User: The target is a DUF3037 domain-containing protein: MPARCSFDYAIVRVVPRVEREEFVNAGVILFCLAQDFLAARVELDRERVRALFPGVDLPLVEEHLAALSRVAAGGEGSGPIGGLSLRERFHWLVAPRSTVIQVGPVHSGVCEVPAQALEKLLDRMVRTAPDPRR

The starting design is a 68-residue minibinder: RKLSKKELVKYAKKKLPKSYKSAVSFYKKYKNSKSFKKFMKKFGLNENDFILYFAEIDLKYFRKRYLQ

In silico complex, binder last:
Amino acid sequence: MPARCSFDYAIVRVVPRVEREEFVNAGVILFCLAQDFLAARVELDRERVRALFPGVDLPLVEEHLAALSRVAAGGEGSGPIGGLSLRERFHWLVAPRSTVIQVGPVHSGVCEVPAQALEKLLDRMVRTAPDPRR
Amino acid sequence: RKLSKKELVKYAKKKLPKSYKSAVSFYKKYKNSKSFKKFMKKFGLNENDFILYFAEIDLKYFRKRYLQ
């Protein structure tokens, strides 16, 4: 049997001014039911967000982003939603919203190790090298 | 002066349509789930409370009432 499992993922977006629909990628949520895996990794590029909206409340944004990781982990300290099932917490996290924290479409892939797939997506979709032309 | 929960739900429907639609859809999908029913009972929530929590309206209210 192949050791591979299917997973679903979505990219976390910070939308500093919702009405403008501009955003910065700030994390990845990944769900693999077969391996009982749900995690959200968040990494905010404060300067890119500030460039979109200098008046953004960065401490508030960071607090809300950190809450995503806690909801994904579940259990004590993850807030009221932490007691829901893994699938329910995933749907909670990736549901379309009209708020400063949003997520992109759900995509699927296959992997052997969900945590490694999550790290690769973080590298590809969220992390950027500084732009030398700036 | 404070808006009622029904007024806040109307606000969410009008001003936060994606969040509102998602909250209603989630509730519909999971209202009979054992884990979801346990969550709703633990926090004494009705459907409108859940919609407000899901749409993140009045997060301070929710933090004070349900978080410790």

Where does it sit?

Advisor: All structures and binding outcomes here are computed, not measured. Binder F26 lies against target L84, E88, H91 and W92, and other binder aromatics cover target P80, I81 and A95. Binder Y30 hydrogen-bonds to target H91, binder S33 and S35 to target E88, and binder K18, S19 and S22 to the target's P96–S98 loop. This design is the first reference, and only a mutant that improves on the reference replaces it.

User: What do F54Y and R63Y do?

Advisor: Predicted affinity decreases sharply. Y54 keeps the phenylalanine's contacts with target W92, A95 and R97, and position 63 stays off the target, so the contacts do not explain the loss.

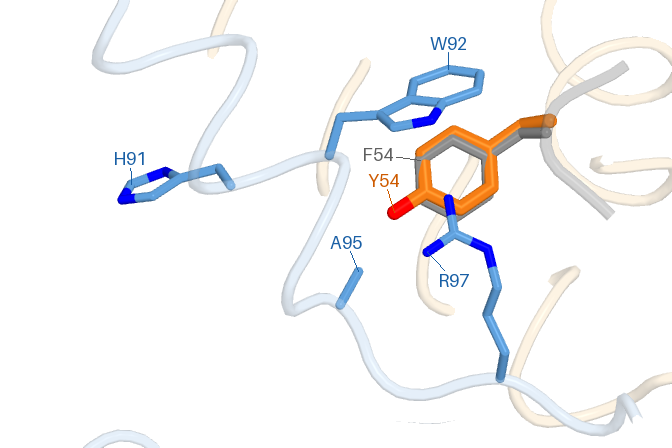
F54Y beside target W92, A95 and R97, with the old side chain gray, the new one orange and target residues blue. In every panel, a dashed line is a polar contact in that particular model; the text follows the consensus of the predictions, so the two can differ.

User: And K18R, F26Y and Y30A?

Advisor: There is a large decrease in predicted affinity, and the mutant cannot be placed reliably. Alanine cannot keep Y30's hydrogen bond to target H91, and a hydroxyl may crowd position 26, but neither effect is isolated.

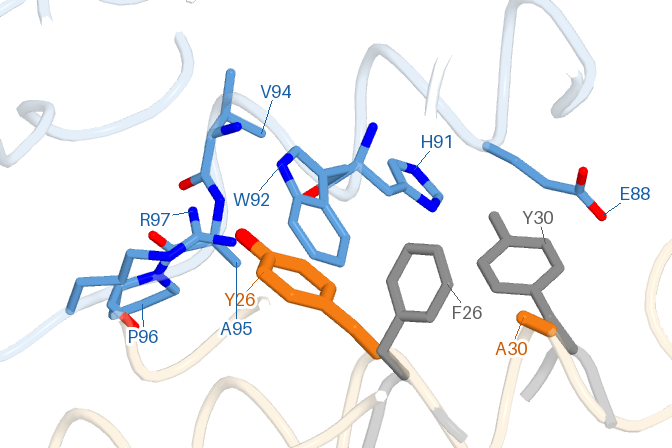
F26Y and Y30A, overlaid on the reference pose, near target E88, H91 and W92.

User: What about L16H, F26V and F54W?

Advisor: Predicted affinity decreases steeply, leaving the pose uncertain. Both original phenylalanines touch target W92, so shrinking one while enlarging the other may spoil that fit.

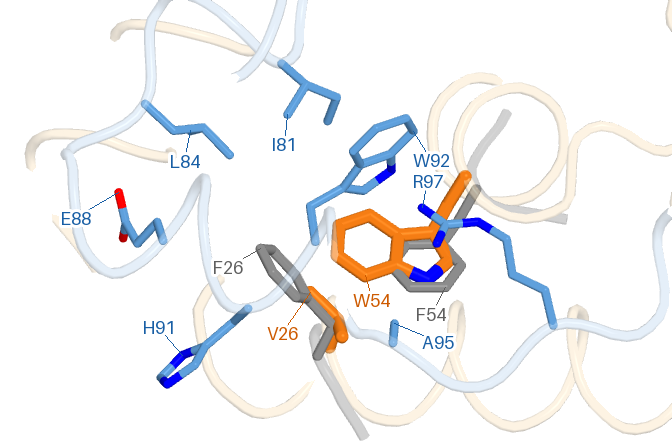
F54W and F26V around target L84, H91 and W92.

User: S35A, F39W and E56H?

Advisor: These greatly decrease predicted affinity. A35 loses the serine's hydrogen bond to target E88. W39 adds one to the backbone of target P80, and H56 newly reaches target W92, R97 and T99, but these gains apparently do not compensate.

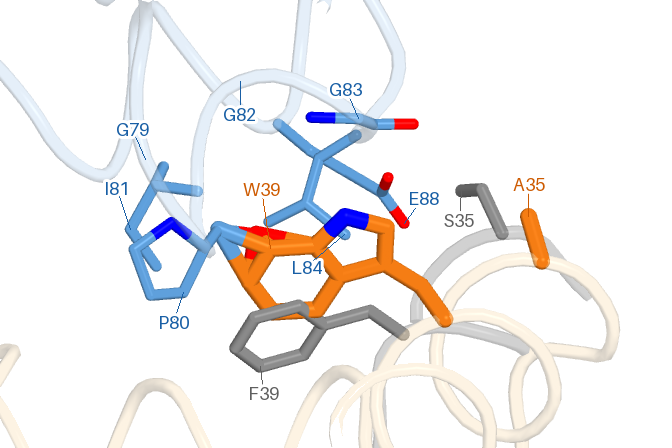
F39W and S35A near target P80, L84 and E88.

User: How do S35H and Y53F fare?

Advisor: Predicted affinity decreases markedly. The binder shifts, with H35 bonding to the backbone of target G83 instead of to E88. F53 keeps target P80 but loses I81 and W92.

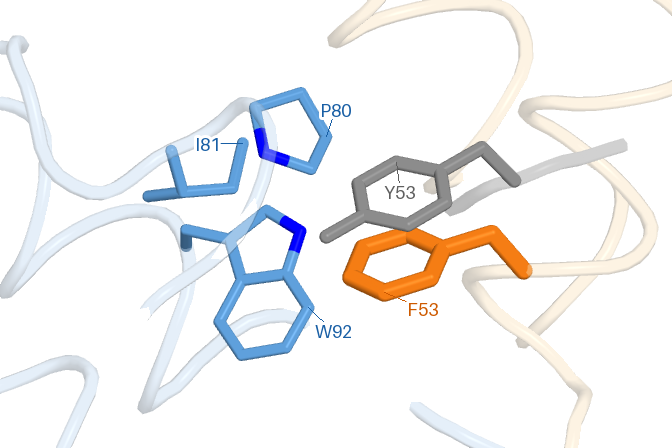
Y53F beside target P80, I81 and W92.

User: L16S with F26T?

Advisor: The pair strongly decreases predicted affinity, and no dependable pose emerges. Small polar side chains probably cannot replace leucine against target S98 and phenylalanine against target L84 and W92.

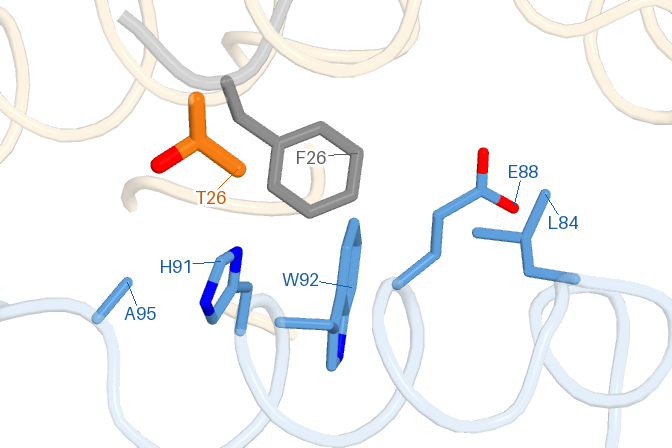
F26T, overlaid on the reference pose, near target L84, H91 and W92.

User: P17E and A55D?

Advisor: Predicted affinity decreases greatly, and the placement is unreliable. P17 only grazes target S98 and A55 has no lasting partner, so the old contacts offer little explanation.

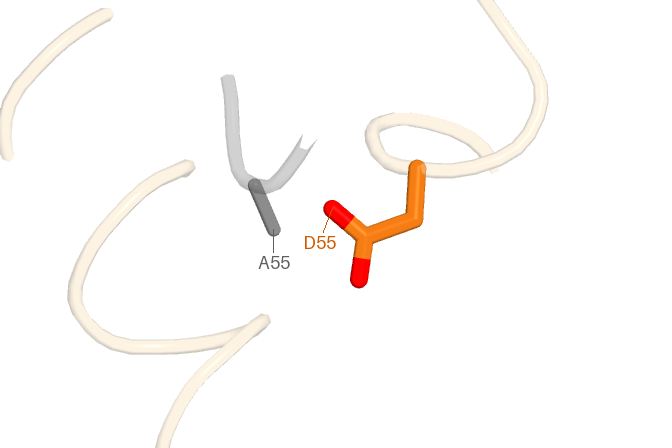
A55D, overlaid on the reference pose, with no target residue close enough to draw.

User: What follows from S35K, Y53L and E56S?

Advisor: A steep decrease in predicted affinity, with no trustworthy pose. The mutant gives up the serine that bonds to target E88 and the ring against target P80, I81 and W92, and either could matter.

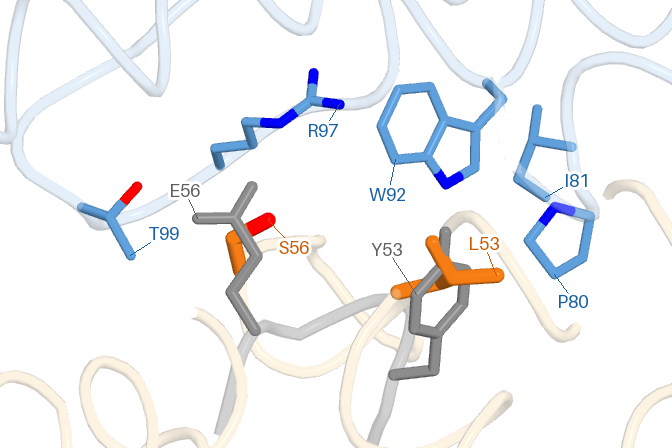
Y53L and E56S near target P80, W92 and R97.

User: F39K, Y53F and F54Y?

Advisor: Predicted affinity decreases sharply. F39 covers target P80, I81 and L84, whereas K39 meets only G83. Binder S33 and S35 also lose their hydrogen bonds to target E88, suggesting that this whole edge loosens.

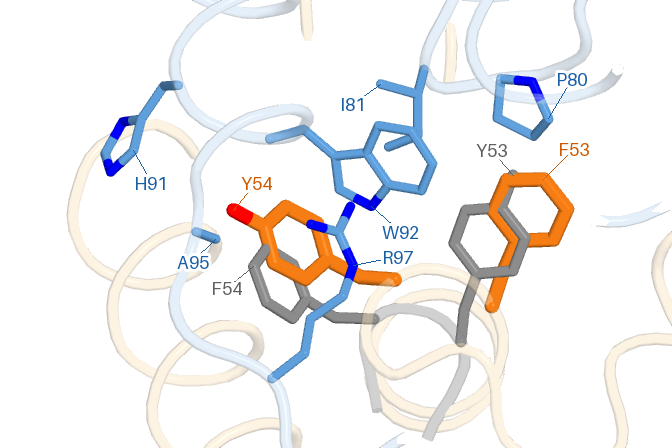
F54Y and Y53F near target P80, W92 and A95.

User: Y30F and S35W?

Advisor: They cause a large decrease in predicted affinity. F30 lacks the hydroxyl that bonds to target H91, and bulky W35 leaves target E88 for G75, E76, G82 and G83. The binder shifts, pulling its F26 off target L84 and E88.

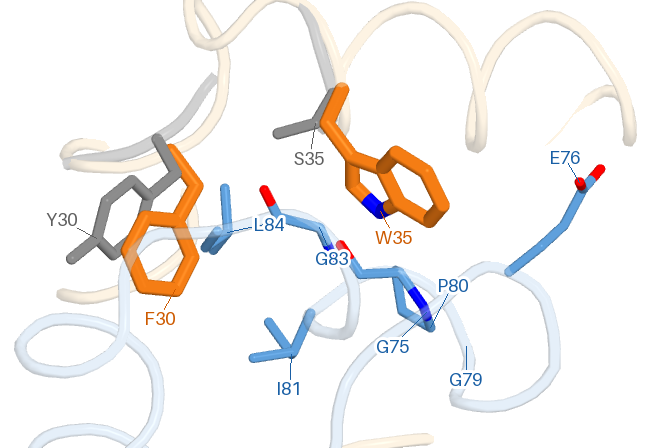
S35W and Y30F near target G75, G83 and L84, with the old binder overlaid on the new pose.

User: F39Q, L45K and Y61F?

Advisor: Predicted affinity increases, and this mutant becomes the reference. Y61 has no stable contact, but F61 nestles among target L60, V61, H64, V100 and I101, a largely hydrophobic patch that plausibly prefers a ring without a hydroxyl. Q39 stays against target L84 and hydrogen-bonds to the P80 backbone, while binder K45 remains off the interface. No single substitution can take the credit.

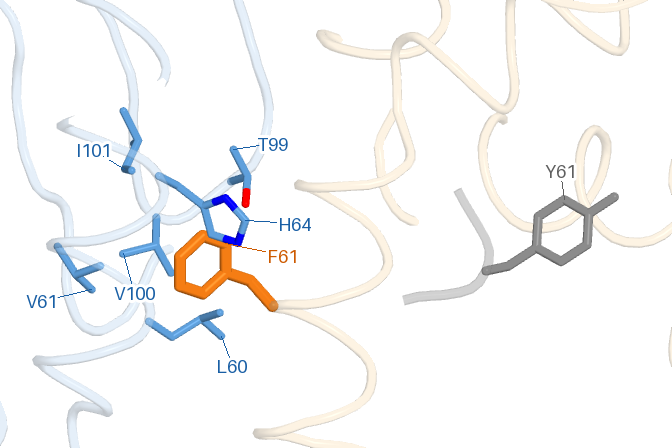
Y61F among target L60, V61, H64, V100 and I101, with the old binder overlaid on the new pose.

User: K31R, F54Y and R65E?

Advisor: Against the new reference, predicted affinity decreases. Y54 keeps target W92 but loses A95 and R97, including a backbone hydrogen bond. E65 drops the arginine's contact with target F53, and position 31 has no partner either way.

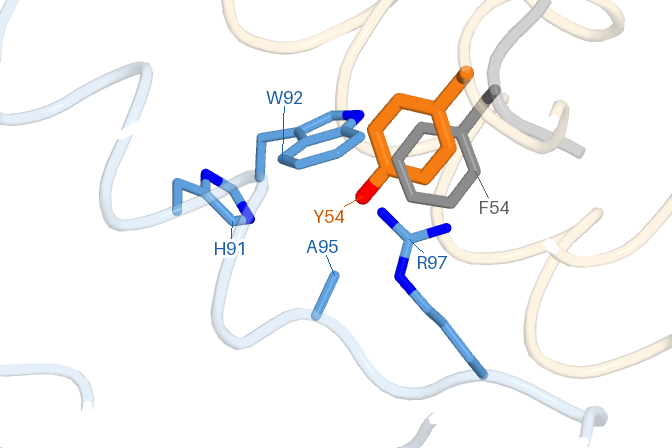
F54Y beside target W92, A95 and R97.

User: A55L with K60P?

Advisor: This pair increases predicted affinity and is carried into the reference. The proline touches target H64 as well as the lysine's partner, L60, while binder L55 only brushes target R97. Binder F54 and E56 gain contacts with target W92. Proline may bend the helix favorably, though its effect is not isolated.

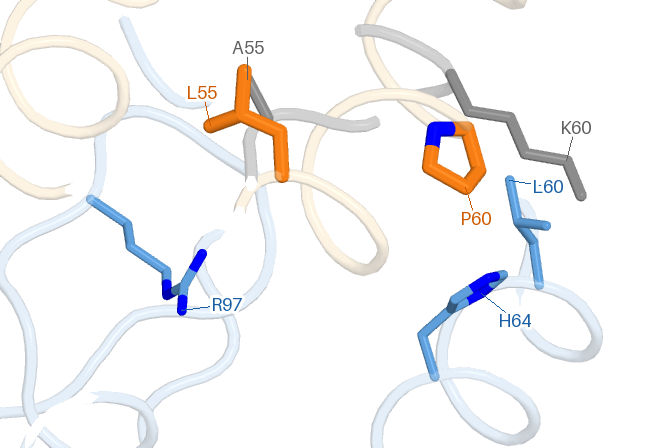
K60P and A55L near target L60, H64 and R97.

User: K29R, S33T and Y53G?

Advisor: Predicted affinity is about unchanged, so the reference stands. T33 preserves the hydrogen bond to target E88, and position 29 still skims target H91. G53 gives up target P80, suggesting that the ring is dispensable in this background.

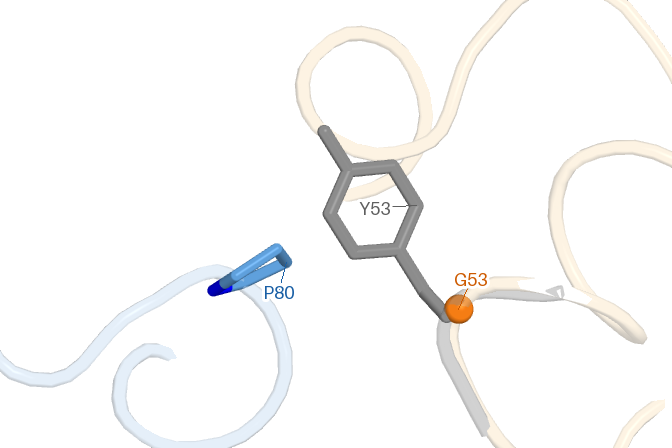
Y53G beside target P80.

User: K15Y and F54Y?

Advisor: Predicted affinity holds roughly level. Position 15 stays off the target, and Y54 keeps its backbone bond to target W92 while losing A95 and R97. Tyrosine seems tolerable here, but neither substitution is kept.

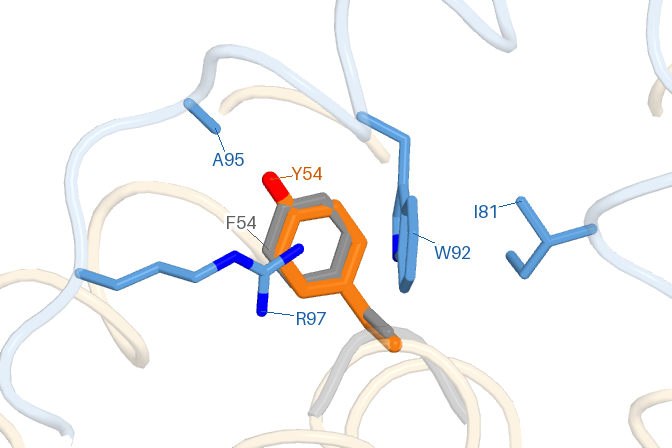
F54Y near target I81, W92, A95 and R97.

User: S22N and F50Y?

Advisor: Predicted affinity decreases greatly. N22 still bonds to the backbone of target P96, and position 50 still grazes target I81. The cause may be indirect, since binder S19 and F54 lose contacts with target R97, as does binder F43 with target I81.

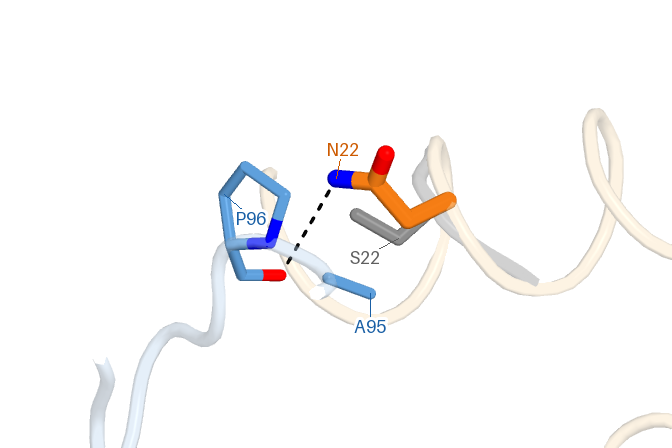
S22N beside target A95 and P96.

User: S33A and K64I?

Advisor: There is no clear change in predicted affinity, and the reference stays. The hydrogen bond to target E88 and the salt bridge to target D57 disappear, perhaps offset by new contacts from binder L16 and D58 to target T99.

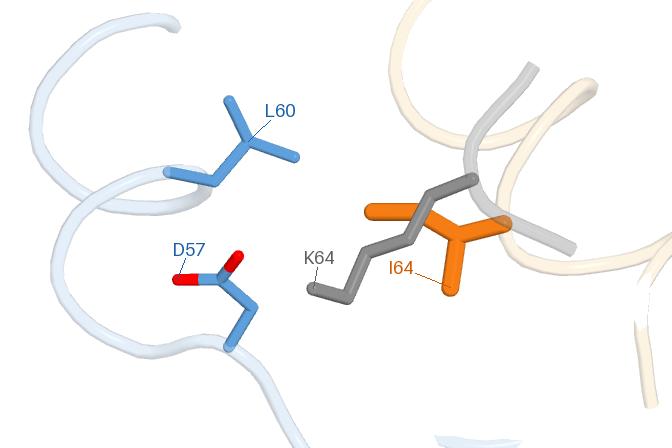
K64I near target D57 and L60.

User: S35T, D58G and R65W?

Advisor: Predicted affinity decreases steeply. T35 keeps the bond to target E88, but G58 and W65 forfeit salt bridges to target R97 and E19. Glycine may also weaken the helix, and tryptophan's new contacts with target F53, V56 and V100 apparently fall short.

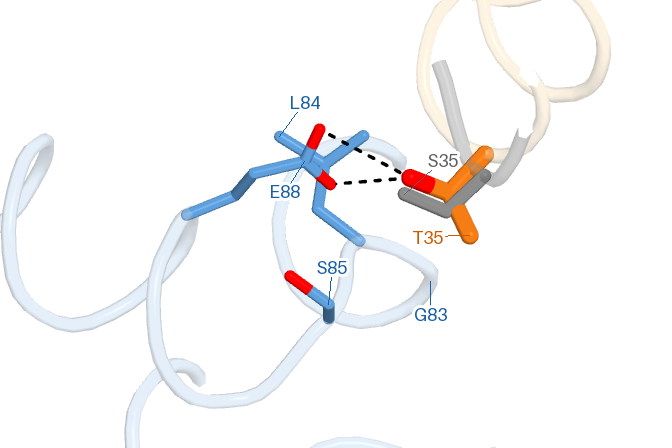
S35T beside target L84, S85 and E88.

User: F54W and K64E?

Advisor: Together they decrease predicted affinity. W54 still touches target W92 and A95 but loses the backbone bonds to W92 and R97. E64 breaks the salt bridge with target D57 and may be repelled by it.

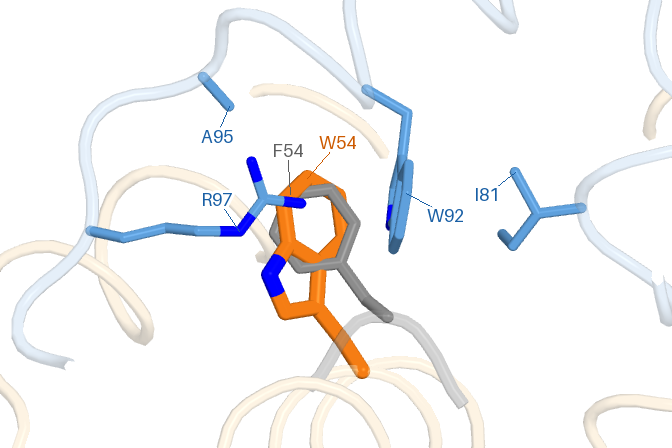
F54W near target W92, A95 and R97.

User: Which design comes out best?

Advisor: The one carrying F39Q, L45K, A55L, K60P and Y61F, with a confidently modelled interface and predicted affinity far above the start: RKLSKKELVKYAKKKLPKSYKSAVSFYKKYKNSKSFKKQMKKFGKNENDFILYFLEIDLPFFRKRYLQ

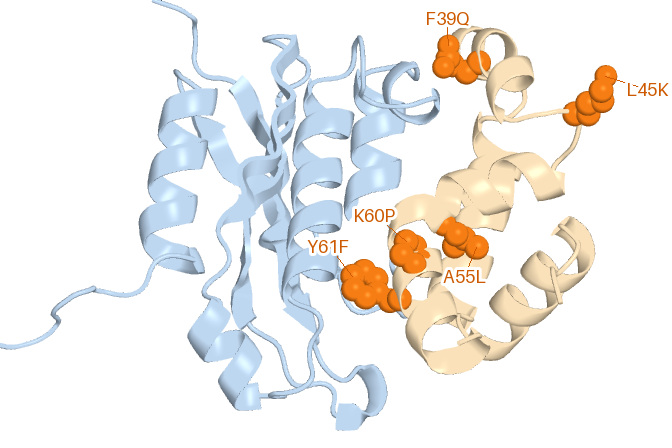
The final complex, with the target pale blue, the binder pale orange and the side chains that differ from the start as orange spheres.

User: What does this target want from a binder?

Advisor: The predictions favor phenylalanines at binder positions 26 and 54 around target W92, and at 61 in the patch around target V61 and I101, alongside binder P60. They also favor hydrogen bonds from binder Y30 to target H91, from a small hydroxyl side chain at 35 to target E88, from binder Q39 to target P80, and from serines at 19 and 22 to the target's P96–S98 loop. Binder D58 and R65 supply charges that complement target R97 and E19.

Binder positions 33 and 53 appear more forgiving in the best design. The predictions disfavor mutants that replace F26, put bulk at 35 or tryptophan at 54, or strip the charges from 58 and 65. Every mutant combines substitutions, so each of these preferences remains an inference.